Scientist: This site on a BrnT family toxin from Alphaproteobacteria mixes aromatic rings, acidic side chains and an exposed strand edge, so a binder has to reconcile oily surfaces with charges and backbone hydrogen bonds.

The target is MAEWDREKNRSNQAKHGVAFEDFERFNWEFAACFDIQCVDGEEREVWIGPIDDTLHVAVLTMRDDIERLISLRRATSREVELWRREF

The starting nanobody is QVQLVESGGGVVQAGGSLRLSCAASGSTRRINEMAWYRQAPGNVRRLVAAIRKIGNSANYEDSVRGRFTISRDNAENTVSLQMNSLKPEDTAIYYCNVESYTILSGRETDSWGQGTQVTVSS

Here is the predicted structure of the unmutated complex.
């Protein structure tokens, strides 16, 4: 299961209107890896997939064999379109 | 990286059946597609069947369509190939393959298994 900083969860809610707790319902069966980014020497995976009926974009990193959620937001219309091409 | 272990090969009479299995371990979440290839002596390695993890869509080489069934188990990260109505022409080394994918970067062949021999006697 992914872990997160409480401060990042608060800032993510302020910025995107989405709580990190919602990620516990992220449906990996219909998720796709959108991109892999390297930020300040840290690898980040960008995933798109449904939480309930709405596609979301989650940014994850691995620290000490533990996944950490660092951003969660609803997908844009363009990102939804790209996800649909995979199905 | 992904490690692949095949099993289920062997010797069988024409008309018989075998089930191949391939277990994936390691960085398995980015696997987009799992596939079986085969290589007969003196020939190139060719696709037999592939299955995408997203959408469960499968595709087959024409010569095996209707006889072979590819399936996956996401919980165990395994792919299987049920081979029915086997013919001597199906004799080959069968290799498991995985393909990783990101939407922006596209497909990359990631890993191959060591292969498992299937021999169909007439």
């Amino acid at each position: 299961m992914a872990e997160w900083d409480r401060e990042k969860n608060r800032s993510n809610q302020a910025k995107h209107g989405v709580a990190f707790e919602d990620f516990e319902r992220f449906n990996w069966e219909f998720a796709a890896c959108f991109d892999i980014q390297c930020v300040d020497g840290e690898e980040r995976e960008v995933w798109i997939g449904p939480i309930d009926d709405t596609l979301h974009v989650a940014v994850l990193t691995m620290r000490d064999d533990i996944e950490r959620l660092i951003s969660l937001r609803r997908a844009t219309s363009r990102e939804v379109e790209l996800w649909r091409r995979e199905f | 990286q992904v490690q692949l272990v095949e099993s289920g090969g062997g010797v069988v009479q024409a008309g018989g059946s075998l089930r191949l299995s391939c277990a994936a371990s390691g960085s398995t979440r980015r696997i987009n597609e799992m596939a079986w290839y085969r290589q007969a002596p003196g020939n190139v390695r060719r696709l037999v069947a592939a299955i995408r993890k997203i959408g469960n869509s499968a595709n087959y080489e024409d010569s095996v369509r209707g006889r072979f069934t590819i399936s996956r188990d996401n919980a165990e990260n395994t792919v299987s190939l049920q081979m029915n109505s086997l013919k001597p022409e199906d004799t080959a080394i069968y290799y498991c393959n995985v393909e990783s994918y990101t939407i922006l970067s596209g497909r990359e062949t990631d890993s191959w298994g060591q292969g498992t021999q299937v021999t169909v006697s007439s």

Numbering runs sequentially along each chain, with no antibody scheme.

Colleague: The structures are computed, and every outcome is inferred from them rather than measured. Each variant is compared with the parent sequence, the best design so far.

Scientist: What do I103S and L104Y do in the nanobody's CDR3?

Colleague: The pair is predicted to be deleterious, leaving no reliable pose. In the parent, both positions hydrogen-bond to the backbone of the target's Phe34 and pack against that residue. Serine offers less oily surface and tyrosine adds bulk, so either could be responsible.

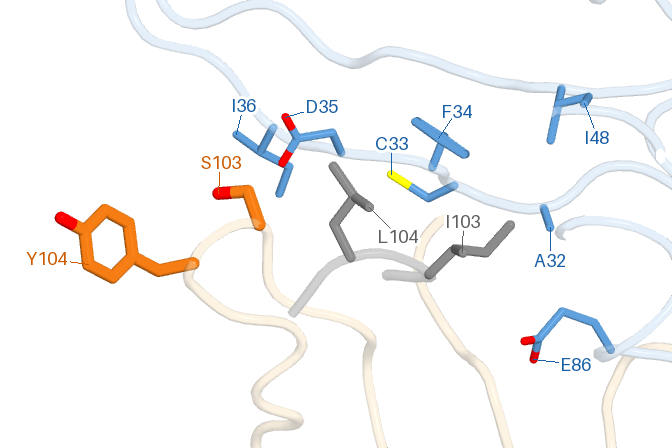
I103S and L104Y overlaid on the parent's pose near target Cys33, Phe34 and Asp35, with old side chains gray, new ones orange and the target blue. These views use one predicted model apiece and draw its polar contacts as dashes; the text follows the consensus of the predictions, so the two can differ.

Scientist: And R29S in CDR1, with E108L in CDR3?

Colleague: These too are predicted to be deleterious, with no dependable placement. Arg29 lies against the target's Trp28 and Trp47 and forms a salt bridge with its Glu67. Glu108 has no steady contact, making the lost arginine the likelier, though unproven, cause.

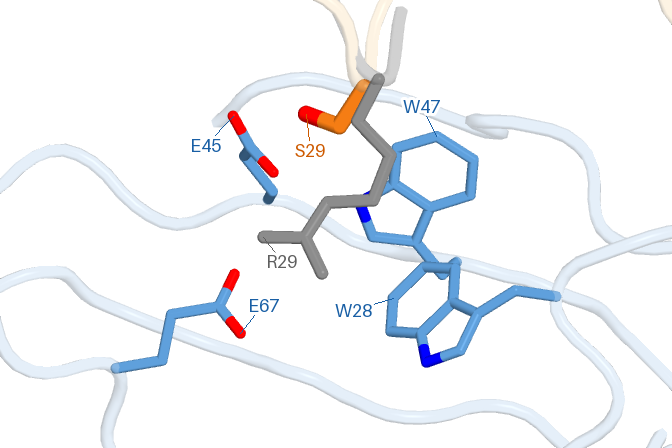
R29S overlaid on the parent's pose near target Trp28, Trp47 and Glu67.

Scientist: What about R30S, G55L and I103P, one in each CDR?

Colleague: The prediction is deleterious, and the pose is uncertain. Serine cannot reproduce Arg30's salt bridge to target Glu45, leucine adds bulk where Gly55 grazes target Phe87, and proline lacks a backbone NH for strand pairing. Their effects cannot be separated.

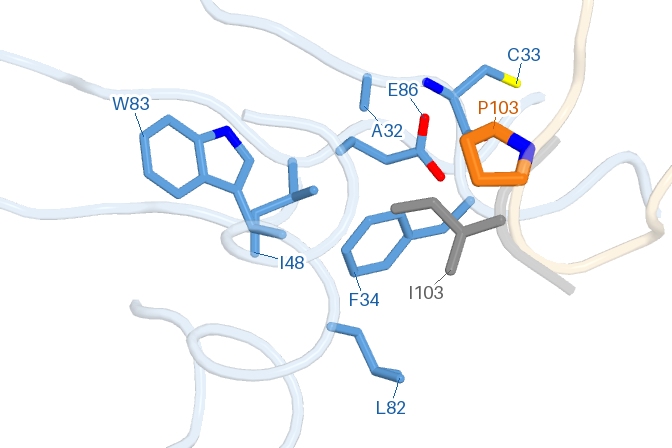
I103P near target Cys33, Phe34 and Glu86.

Scientist: And I103L alone?

Colleague: It is predicted to be neutral, so the parent stays. Leucine keeps isoleucine's packing on target Ala32, Phe34 and Glu86 and its backbone bonds to Cys33 and Phe34. Either isomer seems to fit.

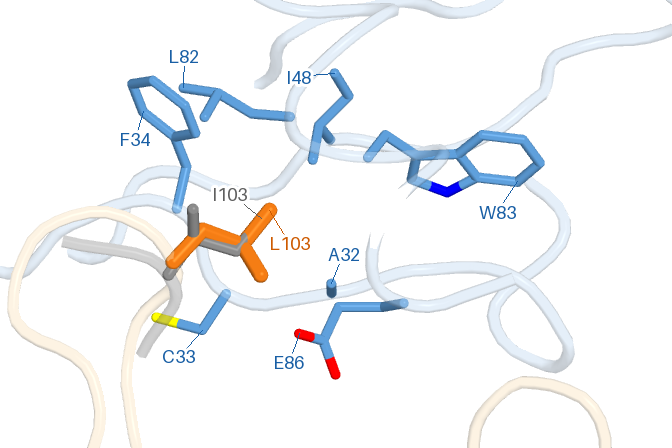
I103L near target Ala32, Phe34 and Glu86.

Scientist: Suppose I103L comes with R52K and G55S in CDR2?

Colleague: That combination is predicted to be beneficial and becomes the parent. Lys52 gives up arginine's hydrogen bond to the target's Glu86 backbone, but Ser55 now rests on target Phe87. The binder's Ile54 also reaches Phe30, its Ser105 bonds to Asp35, and its Arg29 pairs with Glu45. Since I103L alone is neutral, the CDR2 swaps probably contribute.

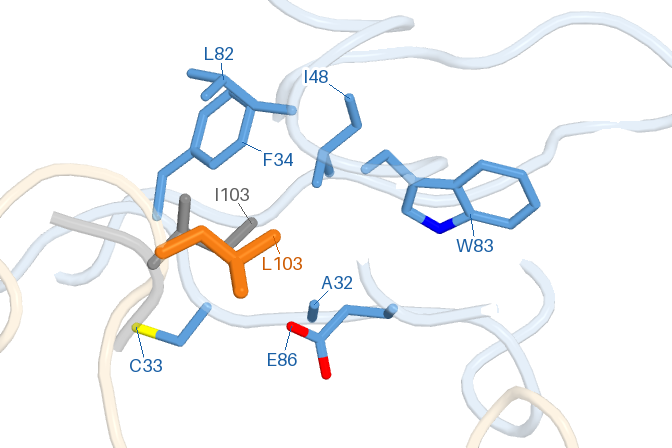
I103L near target Phe34, Leu82 and Glu86.

Scientist: What of N56M in CDR2 with T109S in CDR3?

Colleague: They are predicted to be beneficial, and both carry forward. Neither position steadily touches the target before or after, so the effect may be indirect. The binder's Asn32 and Lys52 now pack on target Phe87, and Ile54 bonds to its backbone, while Ser55's packing there and Arg29's bridge to Glu45 disappear.

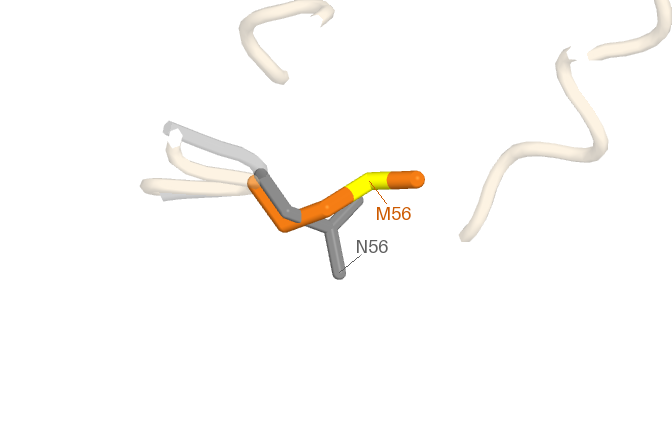
N56M, with no target residue close enough to draw.

Scientist: How does I54F fare in CDR2?

Colleague: It is predicted to be strongly deleterious. Ile54 nestles among the target's Phe30, Trp83 and Phe87. Phenylalanine keeps only the packing on Phe87, loses the backbone bond, and the pose shifts. The ring is probably too bulky for this space.

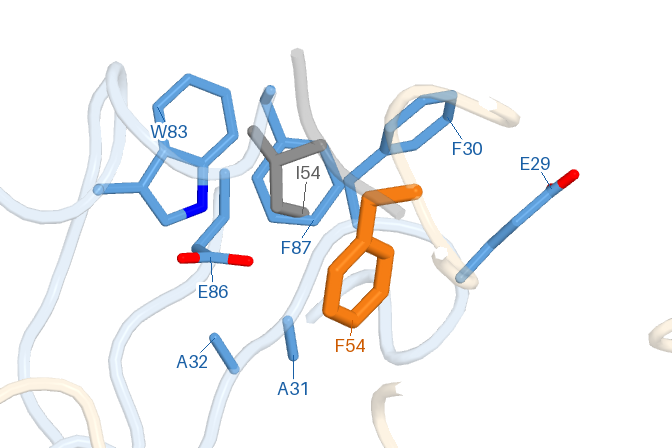
I54F near target Phe30, Trp83 and Phe87.

Scientist: And K52L together with E108I?

Colleague: A strongly deleterious effect is predicted. Lys52 lies against target Phe87, whereas leucine finds no steady partner and the nanobody moves. Position 108 only brushes target Ile36 either way. Lysine's reach may matter, although this variant does not isolate it.

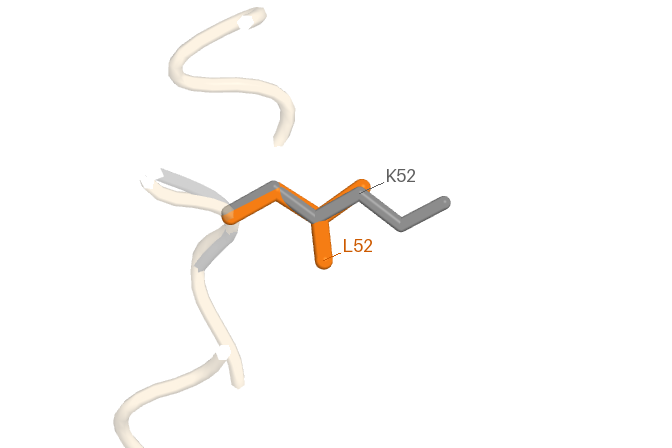
K52L, with no target residue close enough to draw.

Scientist: What happens with K53L, also in CDR2?

Colleague: The swap is predicted to be strongly deleterious. Lys53 hydrogen-bonds to the backbone of target Trp28 and Ala31. Leucine's side chain has no donor, its contact vanishes and the pose changes, suggesting that those bonds hold the loop in place.

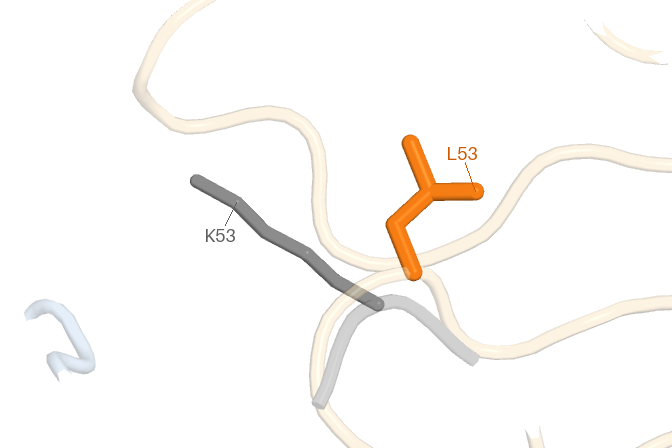
K53L, with no target residue close enough to draw.

Scientist: And S55R in the same loop?

Colleague: It comes out as strongly deleterious in the prediction. Ser55 makes a backbone bond with target Phe87, which arginine hardly touches. The binder's Asn32 and Lys52 lose that ring too, so the long side chain may unsettle the surrounding fit.

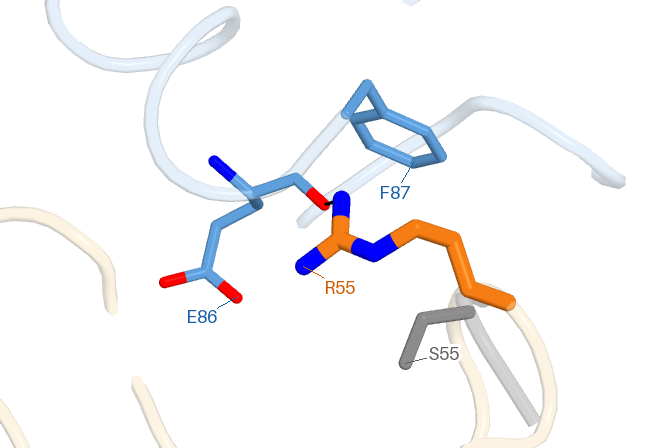
S55R near target Glu86 and Phe87.

Scientist: What does R29L do in CDR1?

Colleague: It is predicted to be strongly deleterious, and no trustworthy pose emerges. Leucine could in principle pack on the target's Trp28 and Trp47, but it cannot pair with Glu67. Oily surface alone seems insufficient.

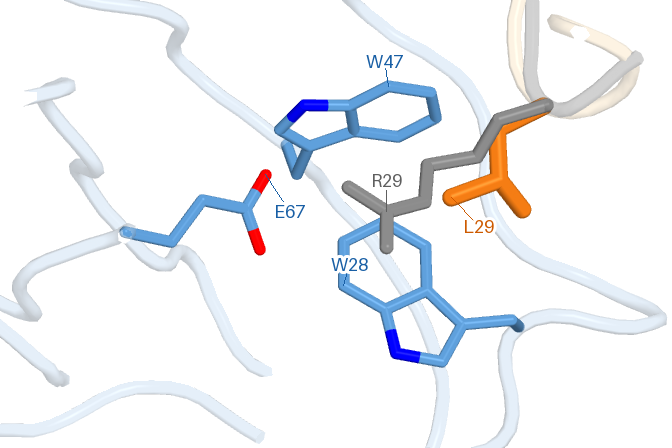
R29L overlaid on the parent's pose near target Trp28, Trp47 and Glu67.

Scientist: How about Y101R and L104F in CDR3?

Colleague: Together they are predicted to be neutral and are not kept. Arg101 only skims target Phe87, where tyrosine packs. Phe104 retains the backbone bond to target Phe34 and the contact with Asp35, and adds packing on Phe34. A loss and a gain may cancel.

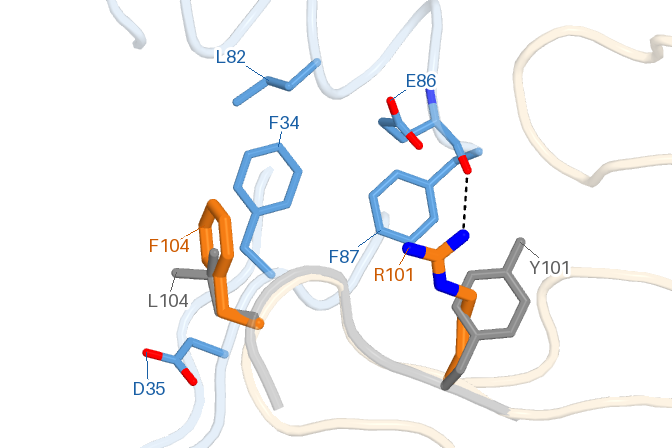
Y101R and L104F near target Phe34, Asp35 and Phe87.

Scientist: And S55T in CDR2?

Colleague: That is predicted to be deleterious. Threonine keeps serine's backbone bond with target Phe87, so the contacts do not explain the result. Its branched side chain might restrict the loop.

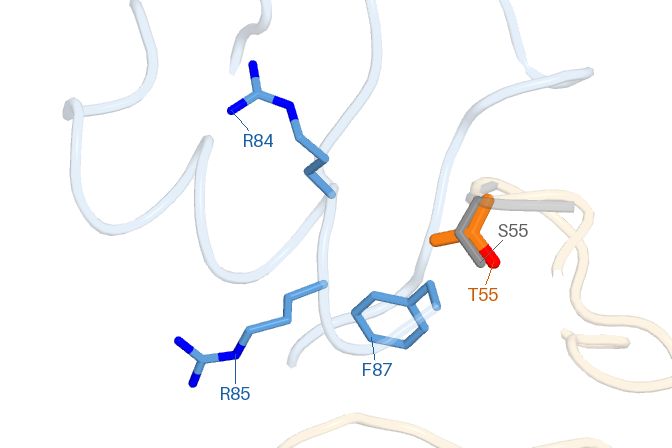
S55T near target Arg84, Arg85 and Phe87.

Scientist: What about I54L beside it?

Colleague: The predicted effect is strongly deleterious. Leucine still meets target Phe30 and Phe87, but trades Trp83 for Glu86, and both positions 54 and 55 lose their backbone bonds to Phe87. Leucine and isoleucine are the same size, so shape appears to matter here.

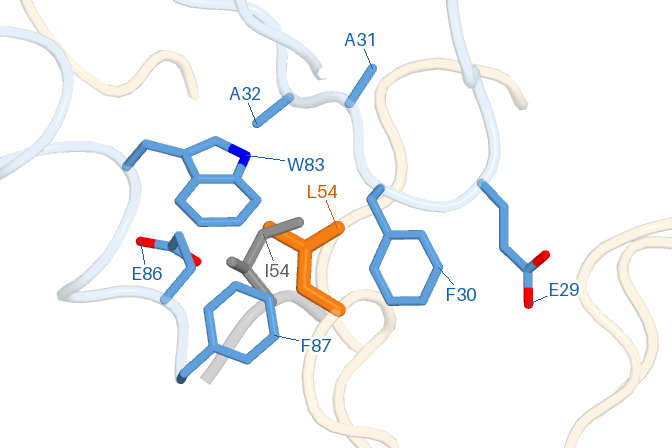
I54L near target Phe30, Trp83, Glu86 and Phe87.

Scientist: And T102V in CDR3?

Colleague: It is predicted to be beneficial and joins the parent sequence. Valine keeps threonine's packing on target Cys33 and Ile36 and adds Asp35. A methyl replaces the hydroxyl with little change of shape, which plausibly suits these largely nonpolar contacts.

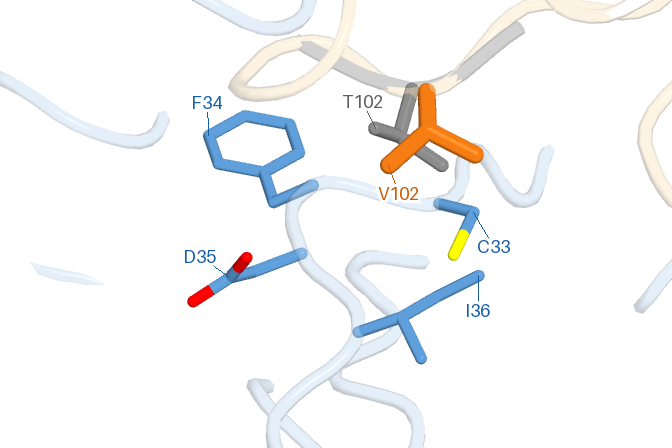
T102V near target Cys33, Asp35 and Ile36.

Scientist: On that parent, what do R29L and L104N do?

Colleague: They are predicted to be strongly deleterious, with no settled pose. Arg29's charge partner, target Glu67, cannot pair with leucine, and a polar side chain replaces Leu104 against target Asp35. R29L alone removes the pose on the previous parent, so L104N's share is unclear.

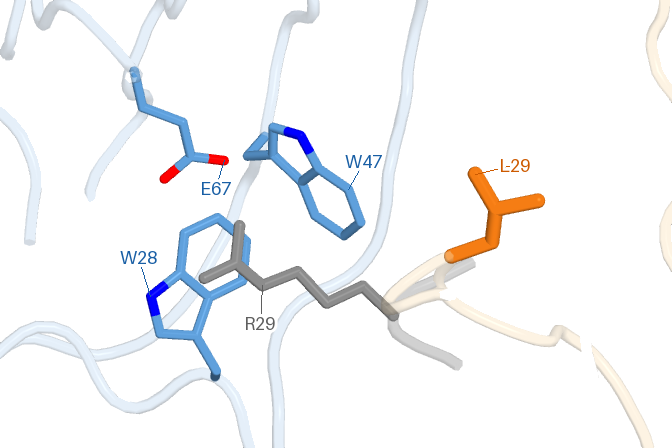
R29L overlaid on the parent's pose near target Trp28, Trp47 and Glu67.

Scientist: And R29W?

Colleague: Strongly deleterious is the prediction here as well, without a credible pose. Tryptophan offers a broad ring to the target's Trp28 and Trp47 but no charge for Glu67. Every replacement tried here lacks arginine's charge and long, flexible reach, and either could matter.

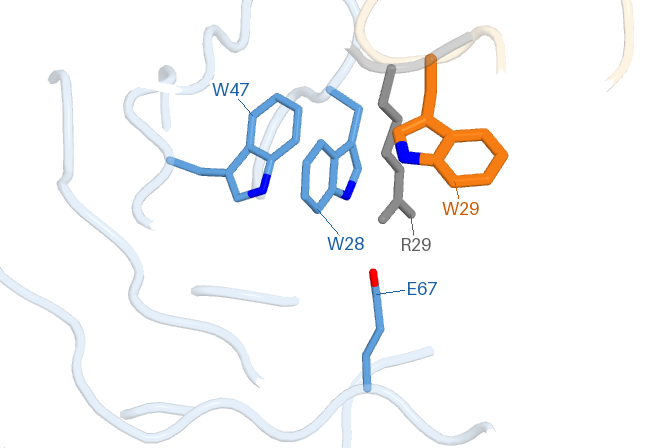
R29W overlaid on the parent's pose near target Trp28, Trp47 and Glu67.

Scientist: Which design comes out best overall?

Colleague: The one carrying R52K, G55S, N56M, T102V, I103L and T109S. It is predicted to be far better than the start, with a confidently modelled interface.

Its sequence is QVQLVESGGGVVQAGGSLRLSCAASGSTRRINEMAWYRQAPGNVRRLVAAIKKISMSANYEDSVRGRFTISRDNAENTVSLQMNSLKPEDTAIYYCNVESYVLLSGRESDSWGQGTQVTVSS

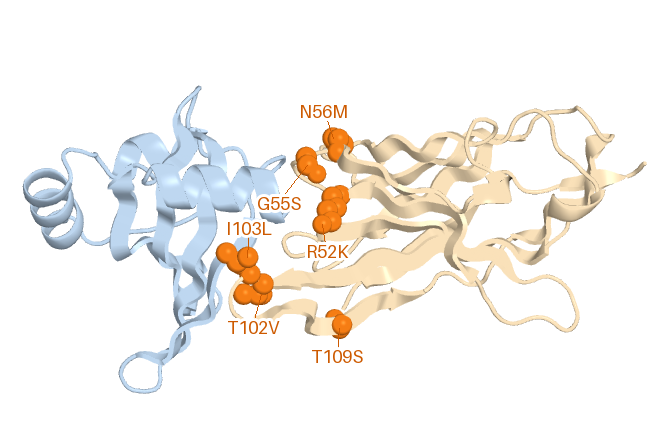
The final complex, with the target pale blue, the binder pale orange and side chains that differ from the start as orange spheres.

Scientist: So what does this target want from a binder?

Colleague: The predictions favor three anchors. In CDR1, Arg29 and Arg30 lie against the target's Trp47 while pairing with its Glu67 and Glu45, respectively. The evidence is firmer for Arg29, since Arg30 changes only alongside other swaps.

In CDR2, they favor Ile54 among the target's Phe30, Trp83 and Phe87, Lys53 donating hydrogen bonds to the target backbone, and small Ser55 and long Lys52 beside Phe87.

In CDR3, they favor nonpolar side chains along the target's Cys33 to Ile36 strand, with backbone pairing intact: valine at 102, leucine or isoleucine at 103, and leucine or perhaps phenylalanine at 104.

They argue against uncharged replacements for Arg29 or Lys53, leucine or phenylalanine at 54, and threonine or arginine at 55. Serine or proline at 103 is also suspect, though neither appears alone.